# Designing a minibinder against pyridoxamine 5'-phosphate oxidase

Let us begin with a tryptophan. It sat in a loop of our target, pyridoxamine 5'-phosphate oxidase from Micromonospora, in a site that also included a nonpolar helical patch and several arginines.

The target sequence: MPGDRELLEEYVRAGRLMQLASVRADGSPMVGNLWYDPCFDPDLLRFVARHDHWRGGDGHQVGGHGAQGPGGGRVGGSIIAVPPDVRAGTVRGVTFTGTVRAVPQAAVPAAARAFLERWPGAEVAIDPDRLARHETPSRLYEVAVTEWVLFDERRFPNESQHVRAAARTA

The starting binder, 67 residues long: SLFDELSPNIQILVRLYRDAMGITTPPDELTAEQMVEILENIDDVFAPSDLEDEIEDAIERFKRLAS

In silico complex, binder last:
């Protein structure tokens, strides 16, 4: 039987969009639907979003200025594992908590290319070099996951499994 | 179809969104209401300045068709 860590990575890779909750400048919550690229050990969720539009009030980006905004970079979210034909009783996925920050500029070209490997065709909207040079309003962000909660209606019908995230080590 | 009225680059983004959401409706069968939902989600995630105005124009056009 696969362990909780193995299932976690399977479900996160099987998902397509994540729902990412953050806090707007006025303190209210908001949720974005974001294409993501996962990385494990350390556990990171990378996404592209606009830095200049804080969604809802002054906050136009989910996580765009999370470290500098009222939530201190703290986010929560969920990922539902597909396939597209998931039926009642077979829903599986994760919820998570973590902190969001902009990917360091020097790392942006490589991280953006990895994102495009997961999302072929997205290069019509995402140019790694333009992202790195701030030639578009889009930025590459990453959530450093601090905890996962695994759910699987078939394997764990009445109980979620808590999994500690693999954090960056020294 | 409404899909055919989009530029090729936006058509690519619509196909990516459909794949991500598991939408099986053929692109040329998407309704104005479905297209607005898709384009609004794409606009929220991507902000390429070259496509932004076109996406917003398409959203407004399709909203009028759906009303």
């Amino acid at each position: 039987m696969p362990g909780d860590r193995e299932l976690l990575e399977e479900y996160v890779r099987a998902g397509r969009l994540m729902q990412l909750a953050s806090v707007r400048a006025d303190g209210s919550p908001m949720v974005g639907n974001l294409w993501y690229d996962p990385c494990f050990d350390p556990d990171l969720l990378r996404f592209v979003a606009r830095h200049d539009h804080w969604r809802g009030g002054d906050g136009h980006q989910v996580g765009g200025h999370g470290a500098q905004g009222p939530g201190g970079g703290r986010v929560g979210g969920s990922i539902i594992a597909v396939p597209p034909d998931v039926r009642a009783g077979t829903v599986r996925g994760v919820t998570f908590t973590g902190t969001v920050r902009a990917v360091p500029q020097a790392a942006v070209p490589a991280a953006a290319r990895a994102f495009l490997e997961r999302w072929p065709g997205a290069e019509v909207a995402i140019d790694p070099d333009r992202l790195a040079r701030h030639e578009t309003p889009s930025r590459l962000y990453e959530v450093a996951v601090t905890e996962w909660v695994l759910f699987d209606e078939r394997r764990f019908p009445n109980e979620s499994q808590h999994v500690r995230a693999a954090a960056r080590t020294a | 179809s409404l899909f055919d009225e989009l530029s090729p680059n936006i058509q690519i983004l619509v196909r990516l969104y459909r794949d991500a959401m598991g939408i099986t409706t053929p692109p040329d069968e998407l309704t104005a209401e479905q297209m607005v939902e898709i384009l609004e989600n794409i606009d929220d995630v991507f902000a390429p300045s070259d496509l932004e105005d076109e996406i917003e124009d398409a959203i407004e056009r399709f909203k009028r068709l759906a009303s």

Every structure here was predicted, and every effect on binding was estimated from those models rather than measured.

At the outset, the binder's first helix lay against that tryptophan, W35, and target G121, A122, V124 and A125. The loop after its second helix also reached this patch, while its third helix met target R50. Each design added mutations to the best binder so far, the parent sequence.

## A47→M

With A47→M, computed binding went down sharply. In the binder's loop, alanine had rested against target R50 and P137, its backbone hydrogen-bonded to S138. The methionine design could not be placed reliably, perhaps because a long side chain had no room there. Alanine stayed.

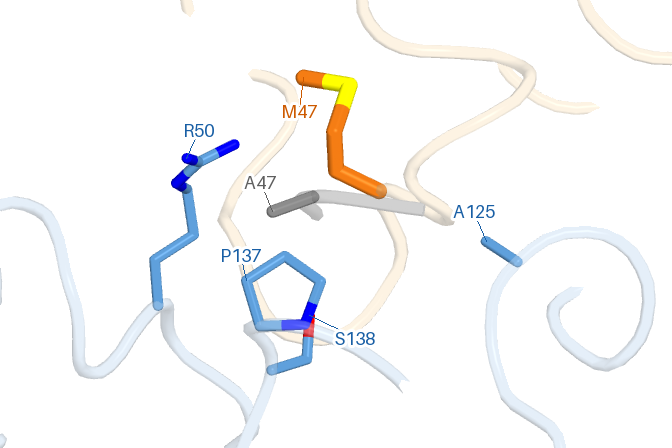
A47→M overlaid on the earlier pose, with the old side chain gray, the new one orange, and target R50, A125, P137 and S138 blue. Each close-up shows one of several predicted models, with close polar atoms joined by dashes; the text goes by what most predictions agree on, which may be fewer bonds.

## L16→M + S49→E

L16→M + S49→E was predicted to improve binding and became the parent sequence. In the first helix, methionine kept leucine's contacts with target W35, G121 and A122. In the third, serine had only grazed target R130, whereas glutamate formed a salt bridge with it. That charge pairing may have helped, but neither mutation was tested alone.

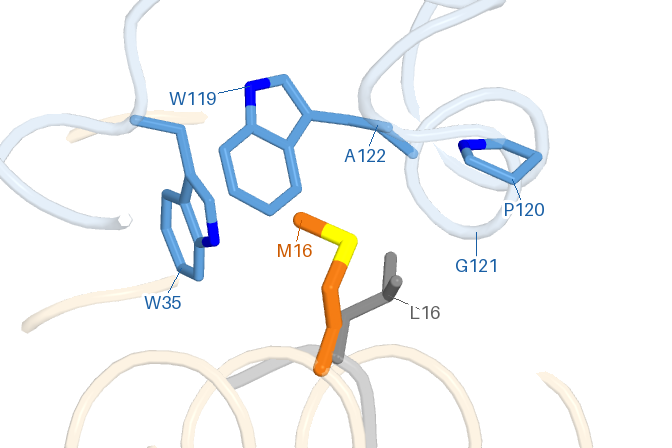
L16→M beside target W35, W119, G121 and A122.

## E52→H

E52→H scored below the parent sequence and was dropped. The third-helix glutamate had formed a salt bridge with target R50, which histidine scarcely reached. Binder A47 also lost its contacts with target P137 and S138. A new salt bridge from binder D50 to target R130 apparently did not compensate.

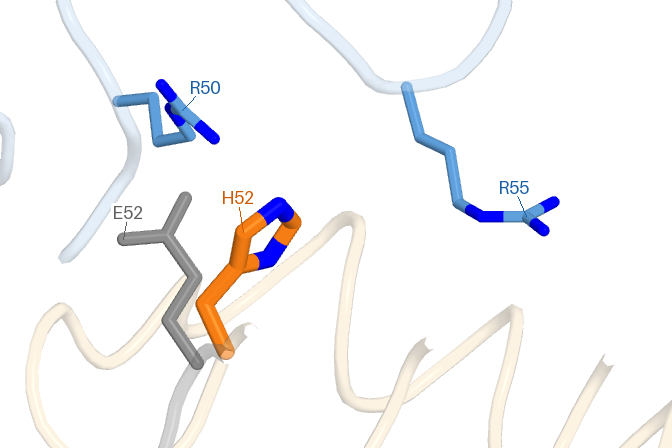
E52→H near target R50 and R55.

## A20→S

The predicted effect of A20→S was positive, and it was carried forward. Like alanine, this first-helix serine lay against target L17 and W35, but it also touched R16 and hydrogen-bonded to W35. A small hydroxyl group plausibly suited the tryptophan's polar edge. Binder M16 also gained contact with target W119.

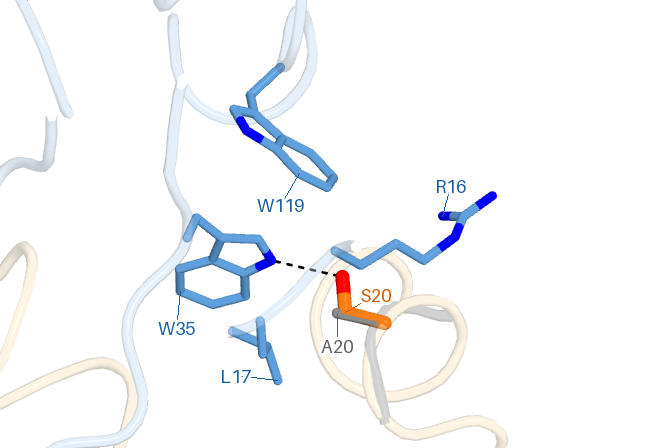
A20→S among target R16, L17, W35 and W119.

## N9→K + P48→D + D57→E

Computed binding went up with N9→K + P48→D + D57→E, and all three were kept. In the first helix, lysine touched target V124 as asparagine had. The loop aspartate largely gave up proline's contact with target A125, and binder position 57, in the third helix, stayed off the interface.

The gains appeared elsewhere: binder E40 and D44 engaged target R55, and D44 made a backbone hydrogen bond with target R50. Removing the rigid proline may have let the second helix settle differently, though no design isolated that change.

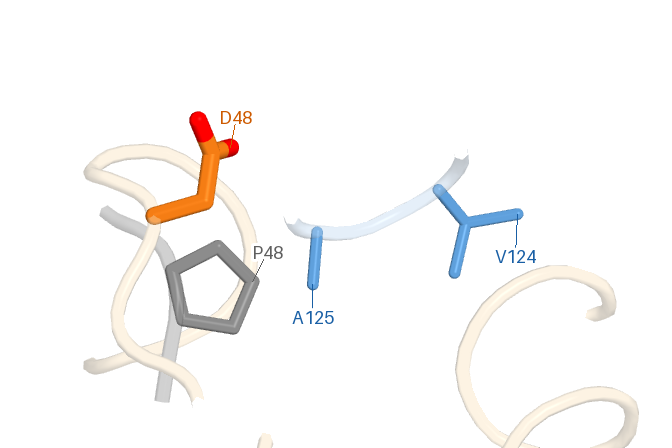
P48→D beside target V124 and A125.

## E40→D + E49→P

E40→D + E49→P left computed binding essentially unchanged, so the parent sequence stood. The shorter aspartate in the second helix lost the salt bridge to target R55. Binder E49 had no consistent partner by then, while proline touched target T136. Loss and gain may have cancelled, or both may have mattered little.

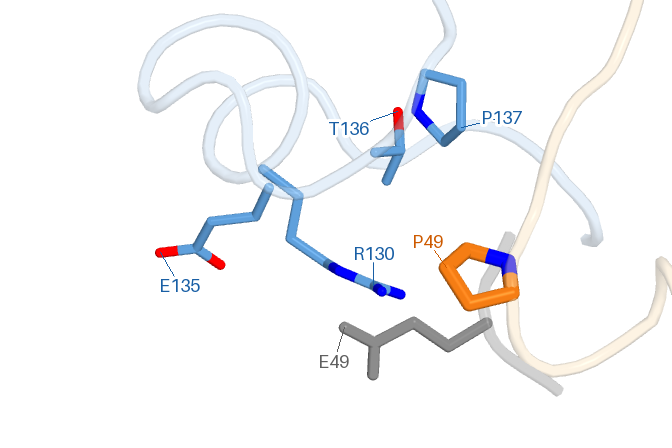
E49→P near target R130, T136 and P137.

## D44→M

D44→M was predicted to impair binding severely and was discarded. The second-helix aspartate had made a salt bridge with target R55 and hydrogen bonds with H53 and the backbone of R50. With methionine, no dependable complex emerged, suggesting that this parent sequence relied on that polar network.

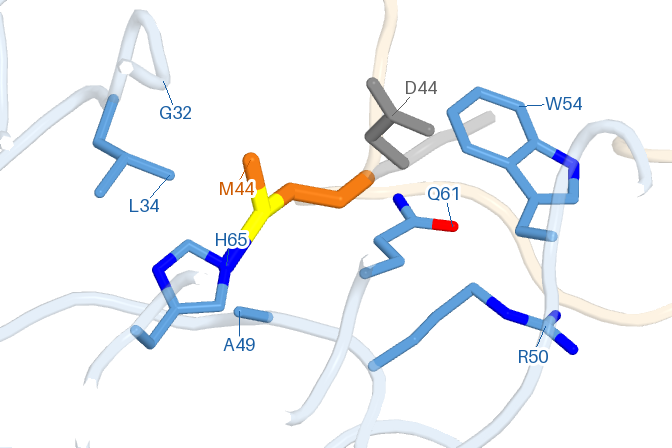
D44→M with target G32, L34, R50 and W54.

## F46→V

F46→V scored far below the parent sequence, and phenylalanine remained. From the binder's loop, its ring had spanned target W35, V48, A122, A125 and I126. Valine offered only a backbone hydrogen bond to target S138, and binder M21, E40 and V45 lost contacts too. In this setting, it seemed, nothing made up for the missing ring.

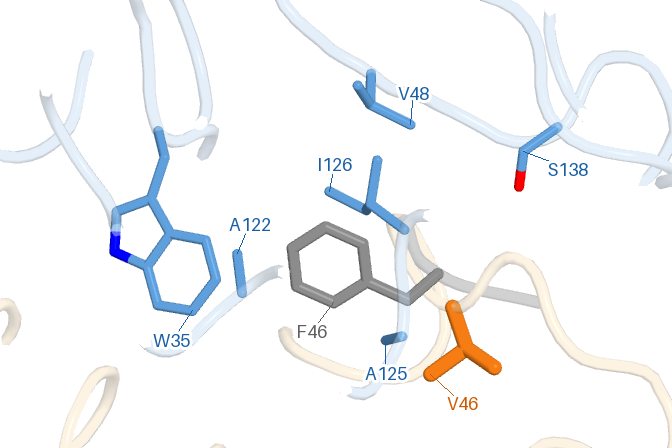
F46→V among target W35, V48, A122, A125, I126 and S138.

## M21→A + D44→M + V45→Q + E52→H

The design carrying M21→A + D44→M + V45→Q + E52→H was predicted to bind more tightly and became the parent sequence. At the end of the second helix, glutamine hydrogen-bonded to the backbone of target W35 and V48, residues that valine's side chain could only lean on. Binder M44 traded aspartate's polar network for packing against target G32 and W54, and H52 replaced the salt bridge to target R50 with a hydrogen bond. Binder A21 largely withdrew from target L17, while binder Y17 gained contacts with target L17 and N33.

Notice that two of these mutations had been unfavorable alone. Glutamine's hydrogen bonds may have made the old salt bridges dispensable, but the result belonged to all four together.

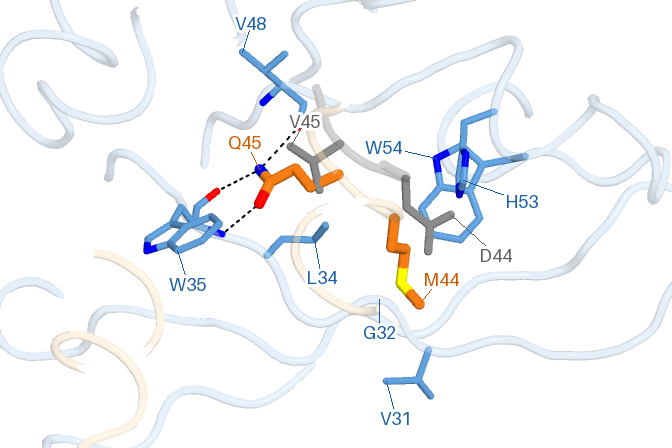
V45→Q + D44→M with target G32, L34, W35, V48 and W54.

## M44→G + H52→E

The predicted effect of M44→G + H52→E was roughly neutral, and neither was adopted. Glycine gave up methionine's packing against target G32 and W54, while glutamate restored the salt bridge to target R50. Either that packing contributed little, or gains elsewhere offset its loss.

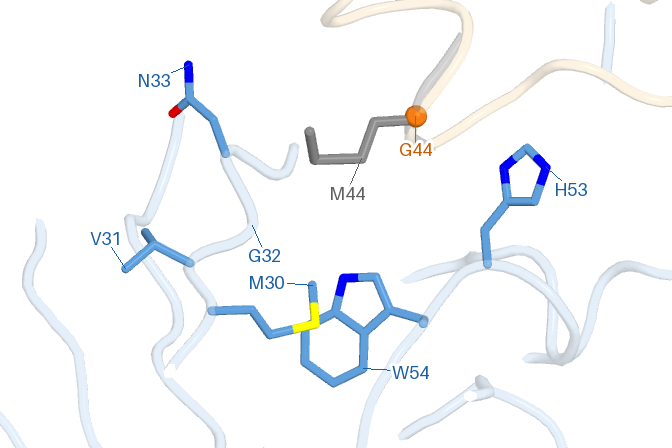
M44→G near target G32, N33, H53 and W54.

## D43→A

D43→A scored about level with the parent sequence, which was retained. The second-helix aspartate had rested against target H53, and alanine merely brushed target R55, so this position appeared to be peripheral.

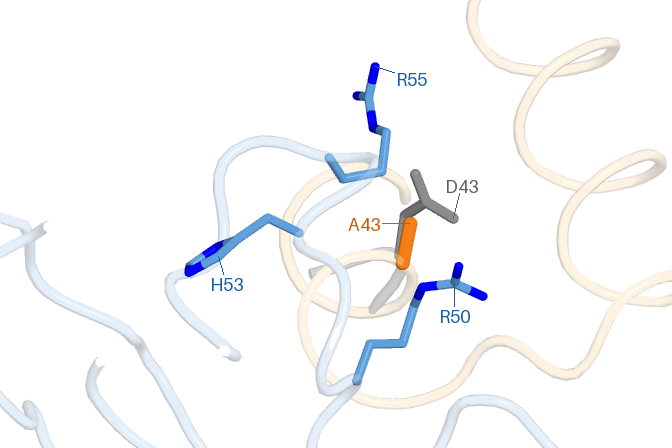
D43→A beside target R50, H53 and R55.

## Y17→L + A21→F + A47→L

Y17→L + A21→F + A47→L had a strongly negative predicted effect and was set aside. Binder Y17 had touched target L17 and W35 and hydrogen-bonded to N33. Binder A21 had skimmed target L17, and the backbone of A47 had bonded to target R50. No trustworthy pose remained to show new contacts. Bulk at binder position 47 was again a suspect, though either first-helix mutation could have contributed.

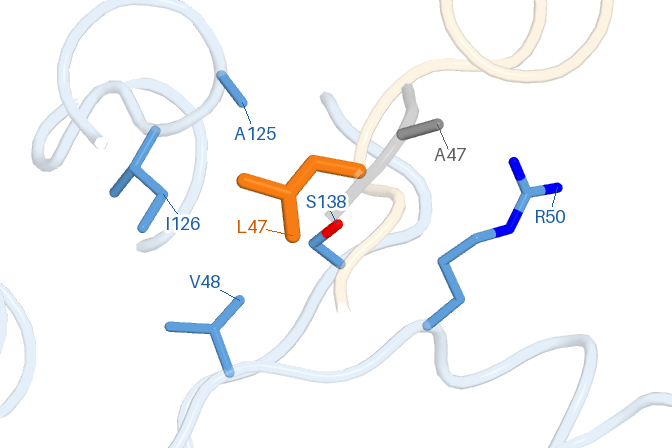
A47→L with target V48, R50, A125, I126 and S138.

## M16→T + M44→G

Computed binding went down with M16→T + M44→G, so both methionines stayed. Binder M16 had covered target W35, W119, G121 and A122, but the shorter threonine reached only W35. Glycine exchanged packing on target G32 and W54 for a backbone hydrogen bond with R50. Since that glycine had been tolerated in another pairing, threonine seemed the likelier cause.

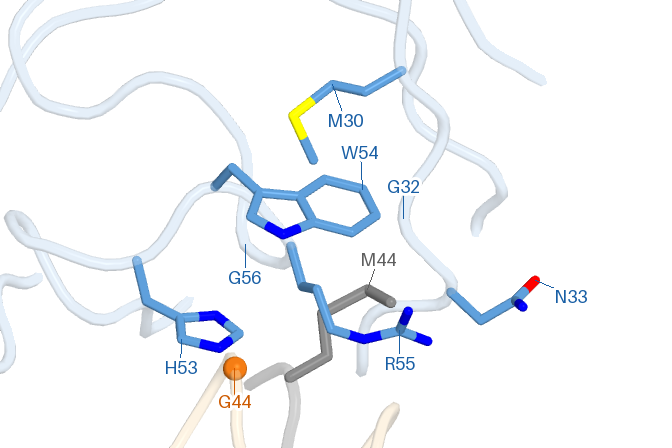
M44→G near target G32, H53, W54 and R55.

## A21→I + N41→A + H52→Q

With A21→I + N41→A + H52→Q, the binder was predicted to bind far more weakly, and the design was rejected. Binder positions 21 and 41 lost their faint contacts with target L17 and N33, and glutamine lost histidine's hydrogen bond to target R50. The whole binder shifted, separating its M16 from target A122 and its Y17 from target L17 and N33. The contacts did not reveal which mutation moved it.

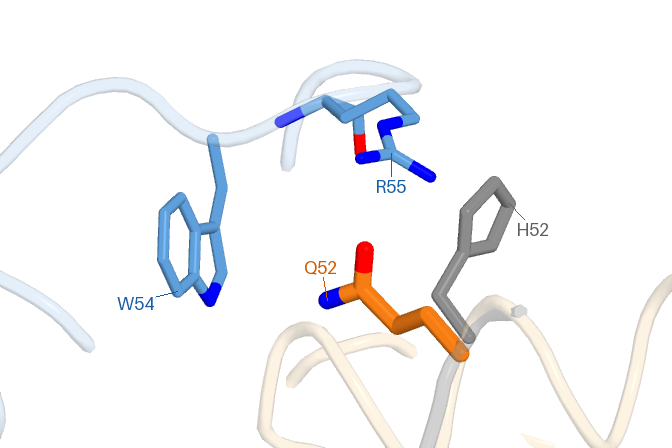
H52→Q near target W54 and R55, with the old binder overlaid on the new pose.

## M16→K + I42→M

M16→K + I42→M was predicted to impair binding greatly and went no further. Lysine replaced methionine's packing around target W35 and W119 with a hydrogen bond to the backbone of P120. In the binder's second helix, position 42 lost its light touch on target W35. A charge probably suited this nonpolar patch poorly, although the two mutations were not separated.

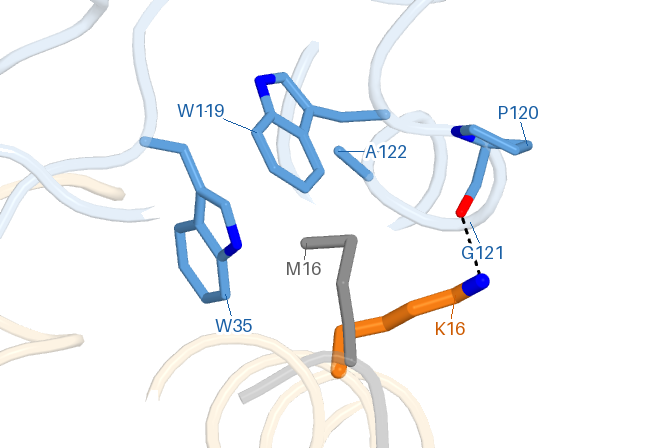
M16→K among target W35, W119, P120, G121 and A122.

## F46→V

Made in the current parent sequence, F46→V was predicted to improve binding, and it was kept. Phenylalanine had contacted target W35, F115, A122, A125 and I126. Valine retained only A125 and added a backbone hydrogen bond to target S138.

This time, however, other residues gained contacts. Binder L13 reached target A125, binder Q45 met target V48, and binder A47 paired its backbone with that of target A125. Perhaps, with Q45 anchoring the region, a smaller side chain let the loop draw closer.

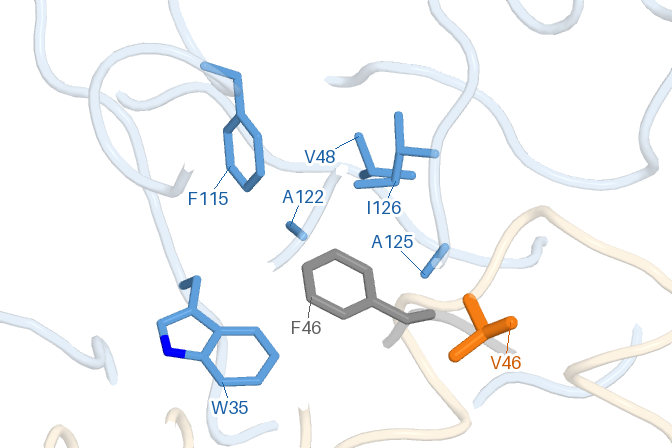
F46→V among target W35, V48, F115, A122, A125 and I126.

## K9→I

K9→I scored below the parent sequence, so lysine stayed. Both side chains lay against target V124, but binder I12 lost its contact with target G121. Branched isoleucine may have nudged the first helix, though the contacts offered only a thin explanation.

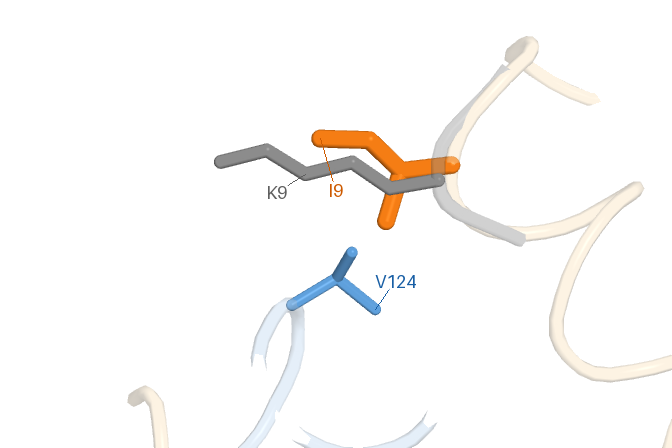
K9→I beside target V124.

## What the target favored

The best design carried N9→K + L16→M + A20→S + M21→A + D44→M + V45→Q + F46→V + P48→D + S49→E + E52→H + D57→E. It was predicted to bind far more tightly than the start, with a confidently modelled interface.

Its sequence: SLFDELSPKIQILVRMYRDSAGITTPPDELTAEQMVEILENIDMQVADEDLHDEIEEAIERFKRLAS

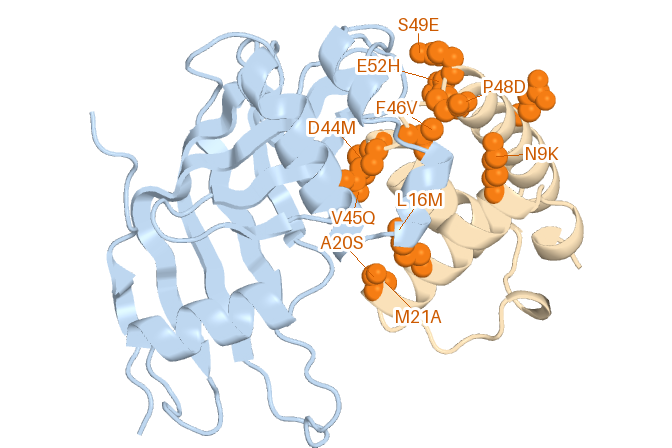
The final complex, with the target pale blue, the binder pale orange, and side chains that differ from the start as orange spheres.

So what did this target want? On the binder's first helix, the predictions favored nonpolar side chains at 12, 13 and 16 against the target's helical patch, with methionine at 16 also reaching target W35 and W119. Tyrosine at 17 and a small, hydrogen-bonding serine at 20 added to the hold on that first tryptophan.

Around the binder's loop, they favored glutamine at 45 to bond with the target's backbone, and a small alanine at 47. Position 46 preferred phenylalanine until its surroundings changed, and valine afterwards. Target R50 was best met by polar partners, finally binder E49 and H52.

The predictions went against designs with bulk at binder position 47, threonine or lysine at 16, or isoleucine at 9. They also discouraged removing a salt bridge at 44 or 52, or the ring at 46, unless the neighboring sequence could supply other contacts.